# Mutational analysis of a minibinder against a bacterial DUF6966 protein

The target was a bacterial DUF6966 domain-containing protein, with the sequence: MSSKDIVLSDLKLAIEQLCLHLKIDKSCIWTDHFERQLKQINDLIEYGYVEENLYELSSSVRAVYGGMGSFNDYYYPHQSKERNELIKKYGSSRDLSSKVYDLALKLKQSD

The starting design was a 63-residue minibinder: NPRVPTPREKEFSAHMRRVLRSWLKEGVDPAAAREGLRAIDAGDFDRSLALYRRVGRAFEARQ

Backbone model:
């Protein structure tokens, strides 16, 4: 298993966990974006990839993090027991969001 | 005059309106929340975002 295979696997898991948080807010406008990224990651894992595929995935995942009104400005407006249980199990959505960004950057890095 | 918001910023304004309304009902920095909603209605994205962020910080401080 290559180092990039490990990064893809870790990124998949982080995005899955982030999506659990985002789905609590049925109005969240980024959930579909991250679900599309999961589909792309699964395709790369199943069918293989070249470096250009990783660069494209990295750019696509990170596309929502830049600028004013980006995913970095997302606040979930409500307390809920469901959110608290997810925080206990997987960590906060902010920590998961940062992890997703960092793992996406690793896709472009030389080993 | 405020600059024209991008399509993405207009989409995010719908999110900010929903969240600011919820925070207003909970009493989270209500003066800033009301001003944020007025800025959204005026199409002033930069001002609305600044107020949204201020109210968001106040909300997080309560957690």
């Amino acid at each position: 298993m290559s180092s990039k295979d490990i990064v893809l696997s870790d990124l998949k898991l982080a995005i899955e966990q982030l999506c659990l948080h985002l789905k609590i807010d049925k109005s969240c406008i980024w959930t579909d974006h991250f679900e599309r990224q999961l589909k792309q990651i699964n395709d790369l894992i199943e069918y293989g990839y070249v470096e250009e595929n990783l660069y494209e995935l990295s750019s696509s995942v990170r596309a929502v993090y830049g600028g004013m009104g980006s995913f970095n400005d997302y606040y979930y407006p409500h307390q809920s027991k469901e959110r608290n249980e997810l925080i206990k199990k997987y960590g906060s959505s902010r920590d998961l969001s940062s992890k997703v960004y960092d793992l996406a950057l690793k896709l472009k890095q030389s080993d | 005059n405020p600059r024209v918001p991008t399509p993405r910023e207009k989409e995010f304004s719908a999110h900010m309106r929903r969240v600011l309304r919820s925070w207003l009902k909970e009493g989270v920095d209500p003066a800033a929340a009301r001003e944020g909603l007025r800025a959204i209605d005026a199409g002033d994205f930069d001002r609305s975002l600044a107020l949204y962020r201020r109210v968001g910080r106040a909300f997080e401080a309560r957690q």

The site on the target consisted mostly of loops, one around Asp25 to Ile29 and a longer stretch from Met68 to Gln79, with Trp30, Arg83, Ile87 and Arg94 contributed by helices. All structures were computed models of target and binder, and all binding outcomes were predictions rather than measurements.

Each variant was made from, and compared with, the best design so far, termed the incumbent. The starting design could not be placed reliably on the target.

## 1. Y52Q and R53K

The affinity of the Y52Q/R53K variant was estimated to be lower than that of the starting design. In binder helix 3, an aromatic ring gave way to an amide, and the adjacent arginine to another cation. Neither design had a dependable pose, so no contact could explain the decline, and the two effects could not be separated.

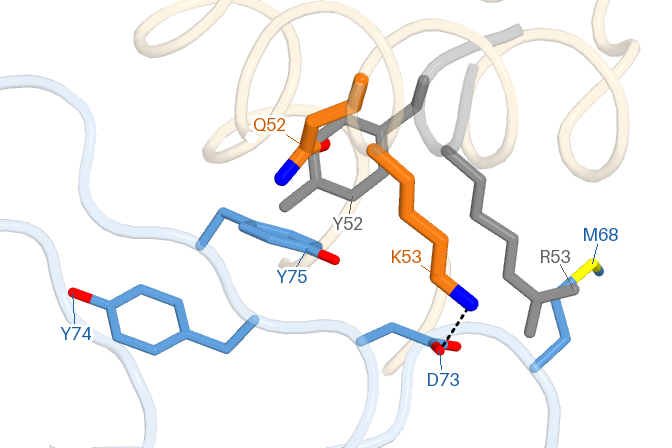
Y52Q and R53K are shown with the old side chains in gray, the new ones in orange, and target Met68, Asp73, Tyr74 and Tyr75 in blue. Throughout, dashed lines are the polar contacts of just the one model drawn; the text follows the consensus of the predictions, so the two can differ.

## 2. F12N

The binder with F12N was expected to bind less avidly than the incumbent. The mutation replaced a large hydrophobic ring in helix 1 with a small polar amide. Loss of nonpolar surface was a plausible cause, although the binder's placement remained uncertain.

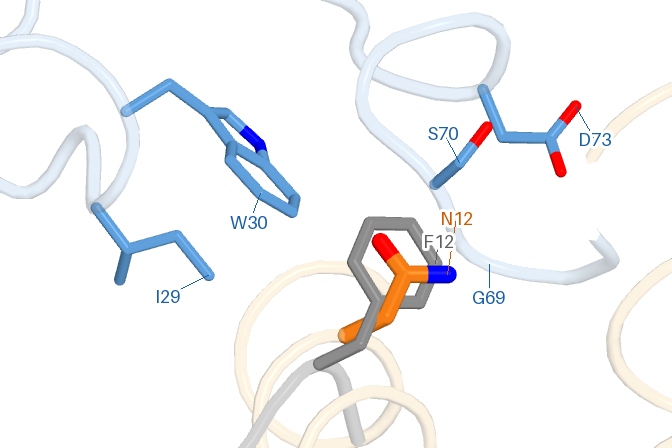
F12N is shown with target Ile29, Trp30, Gly69, Ser70 and Asp73.

## 3. F12G

Weaker binding was computed for F12G, again without a reliable pose. Glycine removes the side chain and tends to destabilize helices. Together with F12N, the result suggested that the phenyl ring itself was useful, and the starting design remained the incumbent.

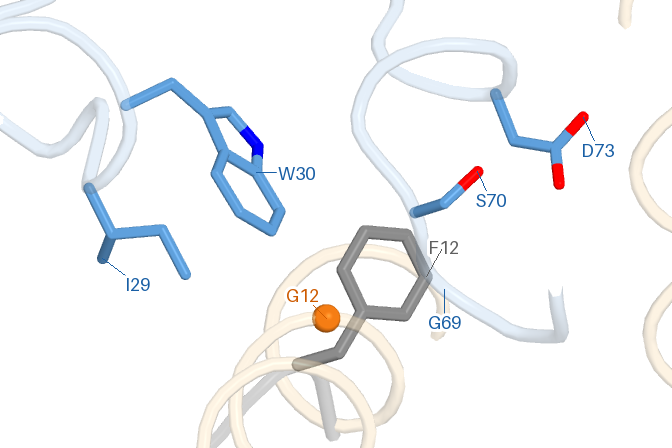
F12G is shown with target Ile29, Trp30, Gly69, Ser70 and Asp73.

## 4. A14K

With A14K, the binder's predicted hold on the target tightened, and the variant became the incumbent. The complex now adopted a well-defined arrangement, yet Lys14 in binder helix 1 made no persistent contact with the target. Its contacts therefore did not explain the gain, which may have been indirect.

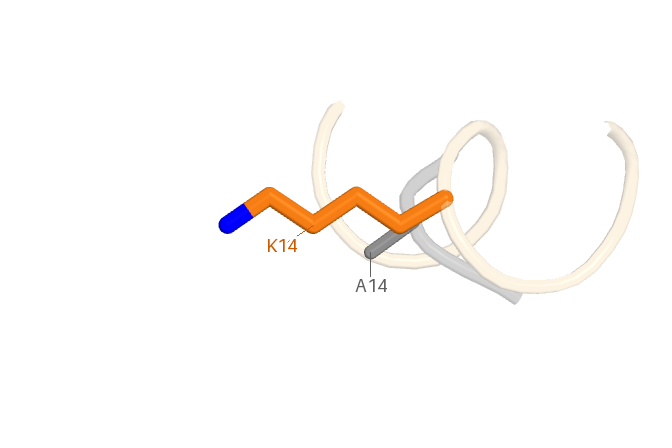
A14K is shown with no target residue near enough to be drawn.

## 5. E9Q

The E9Q mutant looked like a step backward in predicted binding. Glu9 in binder helix 1 had only grazed target Met68, and the neutral Gln9 had no stable partner. Elsewhere, binder Glu11 gained packing against target Ile29, while binder Phe59 lost its packing against target Tyr76 and binder Gln63 its hydrogen bond to target Arg83. These distant losses may have mattered more than the local change.

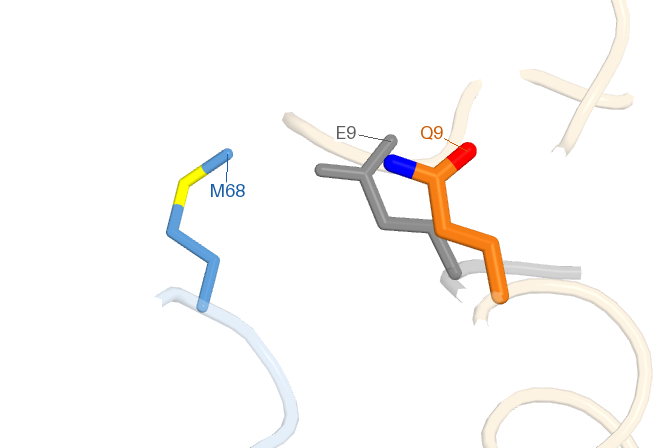
E9Q is shown with target Met68.

## 6. E60I

For E60I, the prediction was far worse binding. Glu60 in binder helix 3 had rested against target Tyr75 and formed a salt bridge with target Arg94. With isoleucine, which cannot pair with a positive charge, the binder could no longer be placed reliably. The salt bridge thus appeared to be an anchor, and Glu60 was retained.

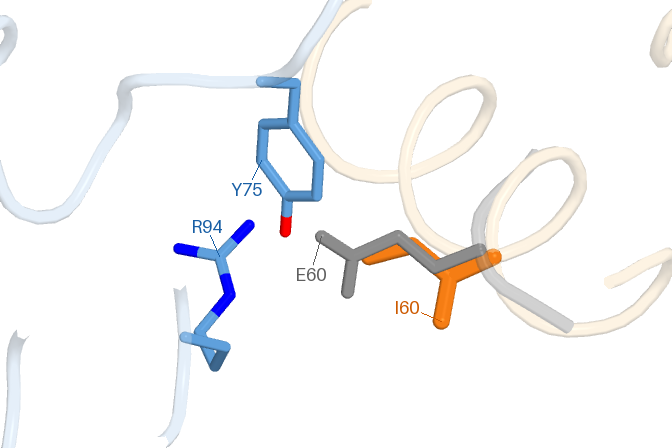
E60I is shown with target Tyr75 and Arg94, the variant being laid onto the earlier design's pose.

## 7. D46E and F59L

The affinity of the D46E/F59L variant was estimated to be far higher than that of the incumbent, and both helix 3 mutations were carried forward. Binder Asp46 had only brushed target Met68, whereas the longer Glu46 packed against it. Binder Phe59 had lain against target Tyr76, His78 and Gln79, whereas the smaller Leu59 scarcely reached Gln79.

New packing also appeared between binder Arg57 and target Tyr75, and between binder Gln63 and target Ile87. Removing the ring may have let the helix settle more favorably, but this variant could not assign the gain to either mutation.

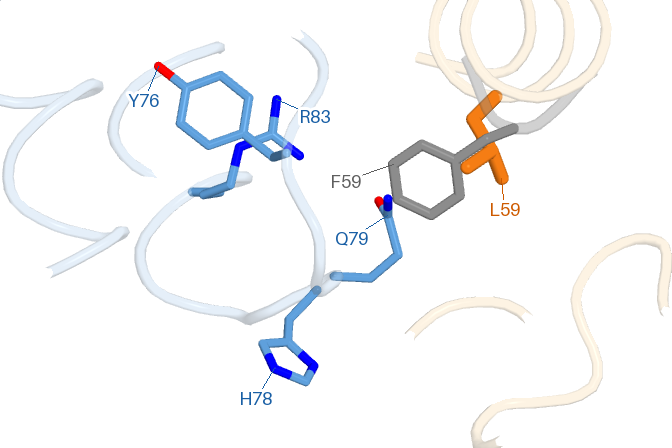
F59L is shown with target Tyr76, His78, Gln79 and Arg83.

## 8. H15Y

The binder with H15Y was expected to bind far less avidly than the incumbent. His15 in binder helix 1 had packed against target Tyr74. Tyr15 kept that contact, reached target Ser27, and hydrogen-bonded to target Asp25 and the Tyr75 backbone. Binder Arg8 and Leu59 also gained contacts, although binder Gln63 left target Ile87.

The added contacts did not account for the large decline. One possibility was that fitting the larger ring between the loops carried a cost in strain or desolvation.

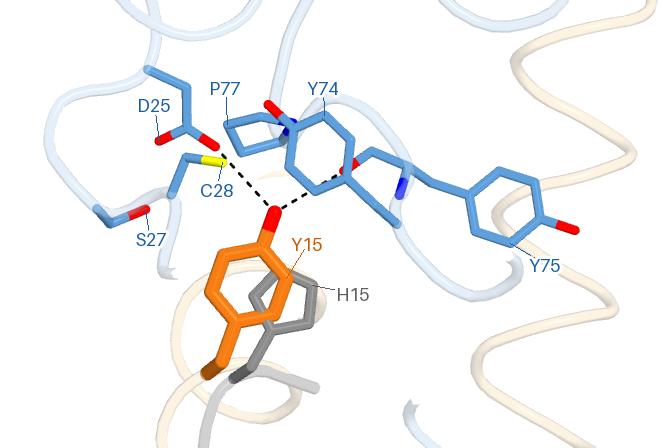
H15Y is shown with target Asp25, Ser27, Cys28, Tyr74, Tyr75 and Pro77.

## 9. S22I

Weaker binding was computed for S22I. Ser22 in binder helix 1 had packed against target Pro77 and hydrogen-bonded to its backbone and to target His78. Ile22 touched both residues but, lacking a hydroxyl, formed neither bond. The hydrogen bond from binder Trp23 to the target Tyr76 backbone also disappeared, along with some packing by binder Tyr52 and Gln63. This edge of the loop appeared to prefer a small polar partner.

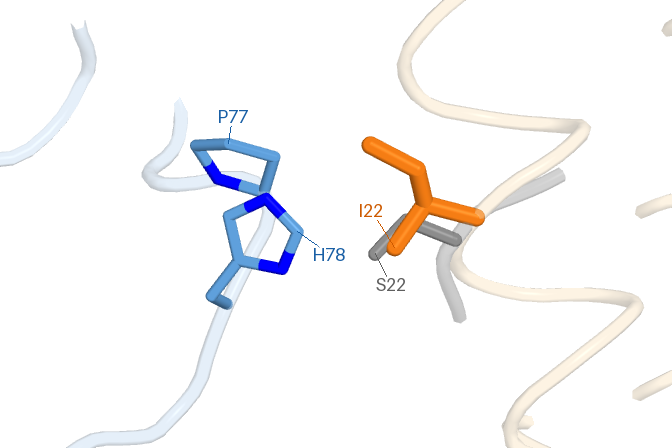
S22I is shown with target Pro77 and His78.

## 10. Y52E

With Y52E, the modeled hold on the target loosened greatly. Tyr52 in binder helix 3 had packed against target Asp73 and Tyr75 and hydrogen-bonded to the backbone of both. The Glu52 variant had no dependable pose. The mutation removed the ring and its hydroxyl, and probably also brought a repelling negative charge close to target Asp73.

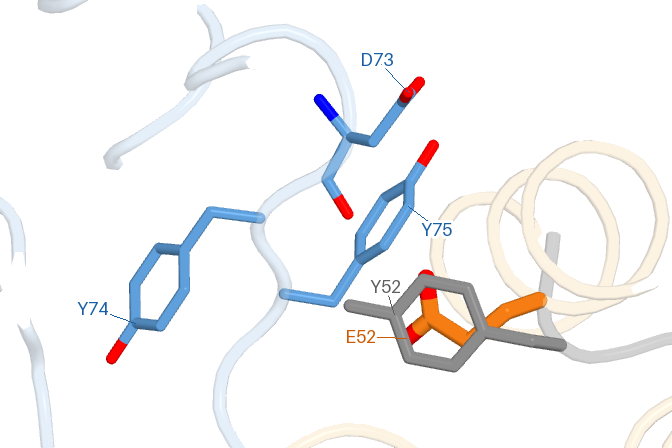
Y52E is shown with target Asp73, Tyr74 and Tyr75.

## 11. R8S and S22V

The R8S/S22V mutant appeared to be a setback for predicted binding. In binder helix 1, Arg8 had hydrogen-bonded to the target Gly66 backbone and lain against target Ser70, while Ser8 made no lasting contact. Binder Val22, like isoleucine before it, packed against target Pro77 and His78 without serine's hydrogen bonds.

Binder Val4 gained packing with target Ala63, and binder Pro7 with target Ile29 and Trp30, while binder Gln63 lost target Ile87. The result was consistent with a preference for Ser22, although R8S may also have contributed.

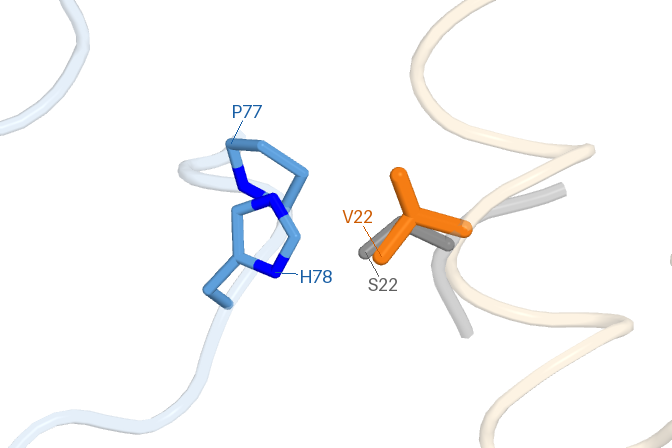
S22V is shown with target Pro77 and His78.

## 12. F12Y

For F12Y, the prediction was far worse binding. Binder Phe12 had nestled against target Trp30, Gly69 and Asp73. Tyr12 kept the Gly69 contact and hydrogen-bonded to the Asp73 backbone, but no longer packed against Trp30 or Asp73. Binder Arg18 and Tyr52 lost packing with target Ser27 and Asp73, respectively, while binder Glu26 and Leu59 gained contacts with target Gln79.

The added hydroxyl probably displaced the ring. Since asparagine and glycine had also fared worse, the position appeared to favor a large, wholly nonpolar side chain.

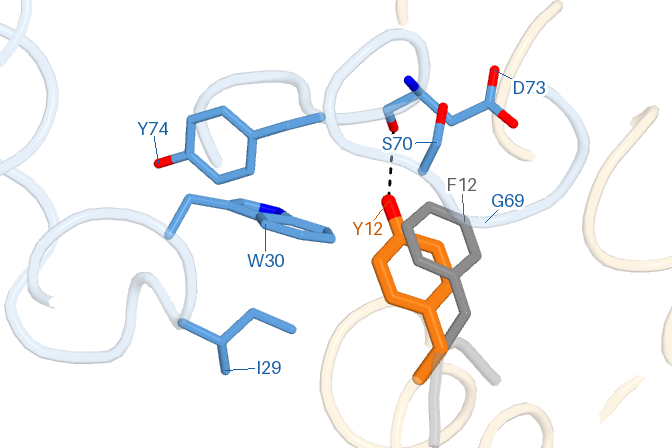
F12Y is shown with target Ile29, Trp30, Gly69, Ser70, Asp73 and Tyr74.

## 13. R53Y

The affinity of the R53Y variant was estimated to be far lower than that of the incumbent. Arg53 in binder helix 3 had formed a salt bridge with target Asp73, and with neutral tyrosine the binder's placement became uncertain. Loss of the charge pair was the likely cause. Lysine had been tried only alongside Y52Q, so whether another cation would suffice remained open.

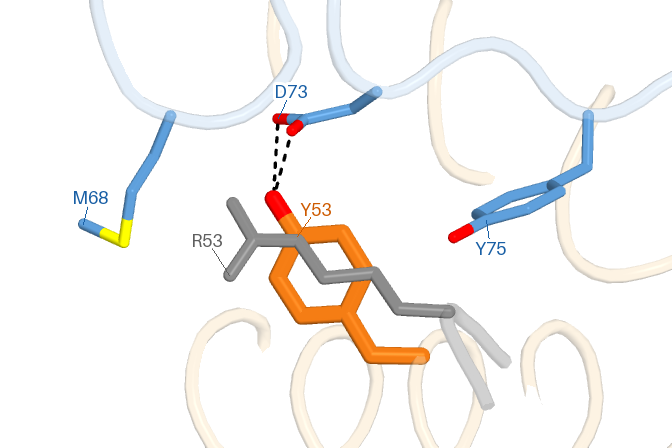
R53Y is shown with target Met68, Asp73 and Tyr75.

## 14. E9L

The binder with E9L was expected to bind more avidly than the incumbent, and it took that design's place. Binder Glu9 had made only glancing contact with target Met68, and Leu9 made no consistent target contact, so the interface offered no direct explanation. Charge removal alone was an unlikely cause, because E9Q had fared worse. Leucine's hydrophobicity or strong helix preference may instead have steadied helix 1.

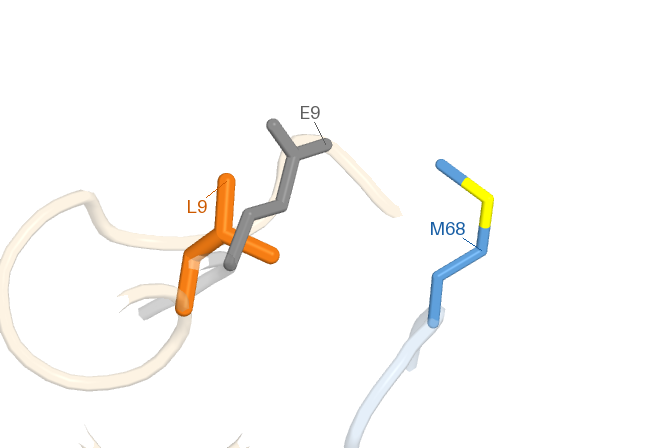
E9L is shown with target Met68.

## 15. E11V and R18D

Much weaker binding was computed for E11V with R18D. In binder helix 1, Val11 packed against target Ile29 as Glu11 had. Binder Arg18 had formed a salt bridge with target Asp25 and touched target Ser27, whereas Asp18 held neither contact.

Binder His15 gained a hydrogen bond to the target Tyr75 backbone, but binder Glu26 lost its bond to target His78 and binder Arg57 its packing against Tyr75. Charge reversal opposite Asp25 was the more plausible cause, although neither mutation was tested alone.

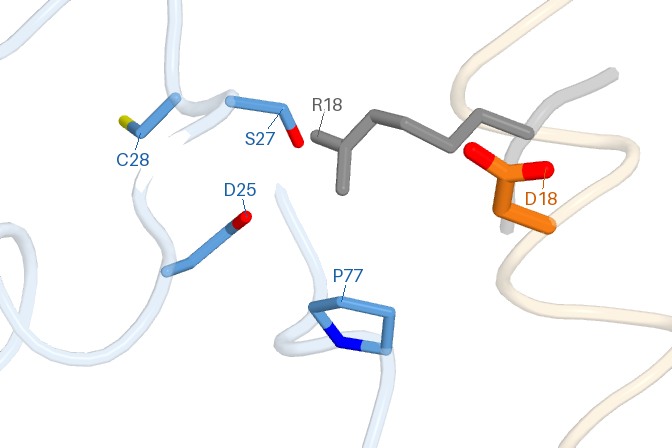
R18D is shown with target Asp25, Ser27, Cys28 and Pro77.

## 16. L9E and L59F

With L9E and L59F, which restored two starting residues, the predicted hold on the target loosened sharply. Binder position 9 had no stable target contact in either form. Binder Phe59 again packed against target Tyr76, His78 and Gln79, where Leu59 had only skimmed Gln79, and binder Arg8, Glu46 and Gln63 gained contacts. However, binder Glu26 lost its hydrogen bond to target His78, and binder Arg57 its packing against target Tyr75.

That Arg57 packing had appeared when Leu59 was introduced, suggesting that the bulkier ring hindered the seating of helix 3. The simultaneous loss of Leu9 probably contributed to the decline as well.

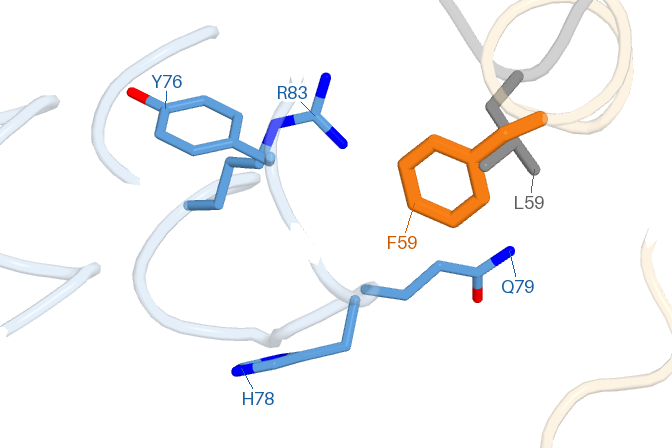
L59F is shown with target Tyr76, His78, Gln79 and Arg83.

## Final design and interface preferences

The best design was variant 14, which carried E9L, A14K, D46E and F59L: NPRVPTPRLKEFSKHMRRVLRSWLKEGVDPAAAREGLRAIDAGDFERSLALYRRVGRALEARQ

It was predicted to bind far better than the starting design, and its interface was modeled with confidence.

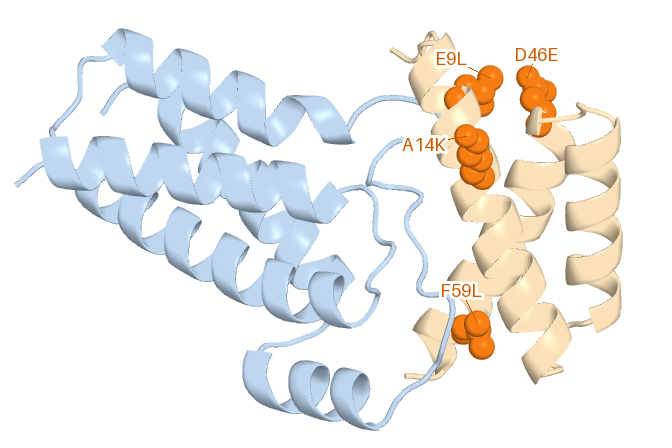
The final complex is shown with the target in pale blue, the binder in pale orange, and the side chains that differ from the start as orange spheres.

The predictions favored a binder that engaged the target's loops with two helices. On helix 1, they favored a nonpolar ring at Phe12 against target Trp30 and Gly69, the compact His15 against target Tyr74, and a small hydroxyl at Ser22 for target Pro77 and His78. On helix 3, they favored Tyr52, which combined aromatic packing with backbone hydrogen bonds at target Asp73 and Tyr75. Complementary charges surrounded these residues: binder Arg53 faced target Asp73, binder Glu60 faced target Arg94 and, with less direct evidence of its importance, binder Arg18 faced target Asp25. Binder Val19, Trp23, Phe45 and Leu49 added hydrophobic packing but were never varied.

The predicted gains came at or beyond the edge of the interface, from Leu9, Lys14 and the pairing of Glu46 with Leu59. The predictions disfavored breaking the salt bridges, replacing Tyr52, shrinking or hydroxylating Phe12, and placing branched hydrophobic residues at position 22. They also disfavored tyrosine at position 15 and probably phenylalanine at position 59, even though both larger side chains made more contact with the target.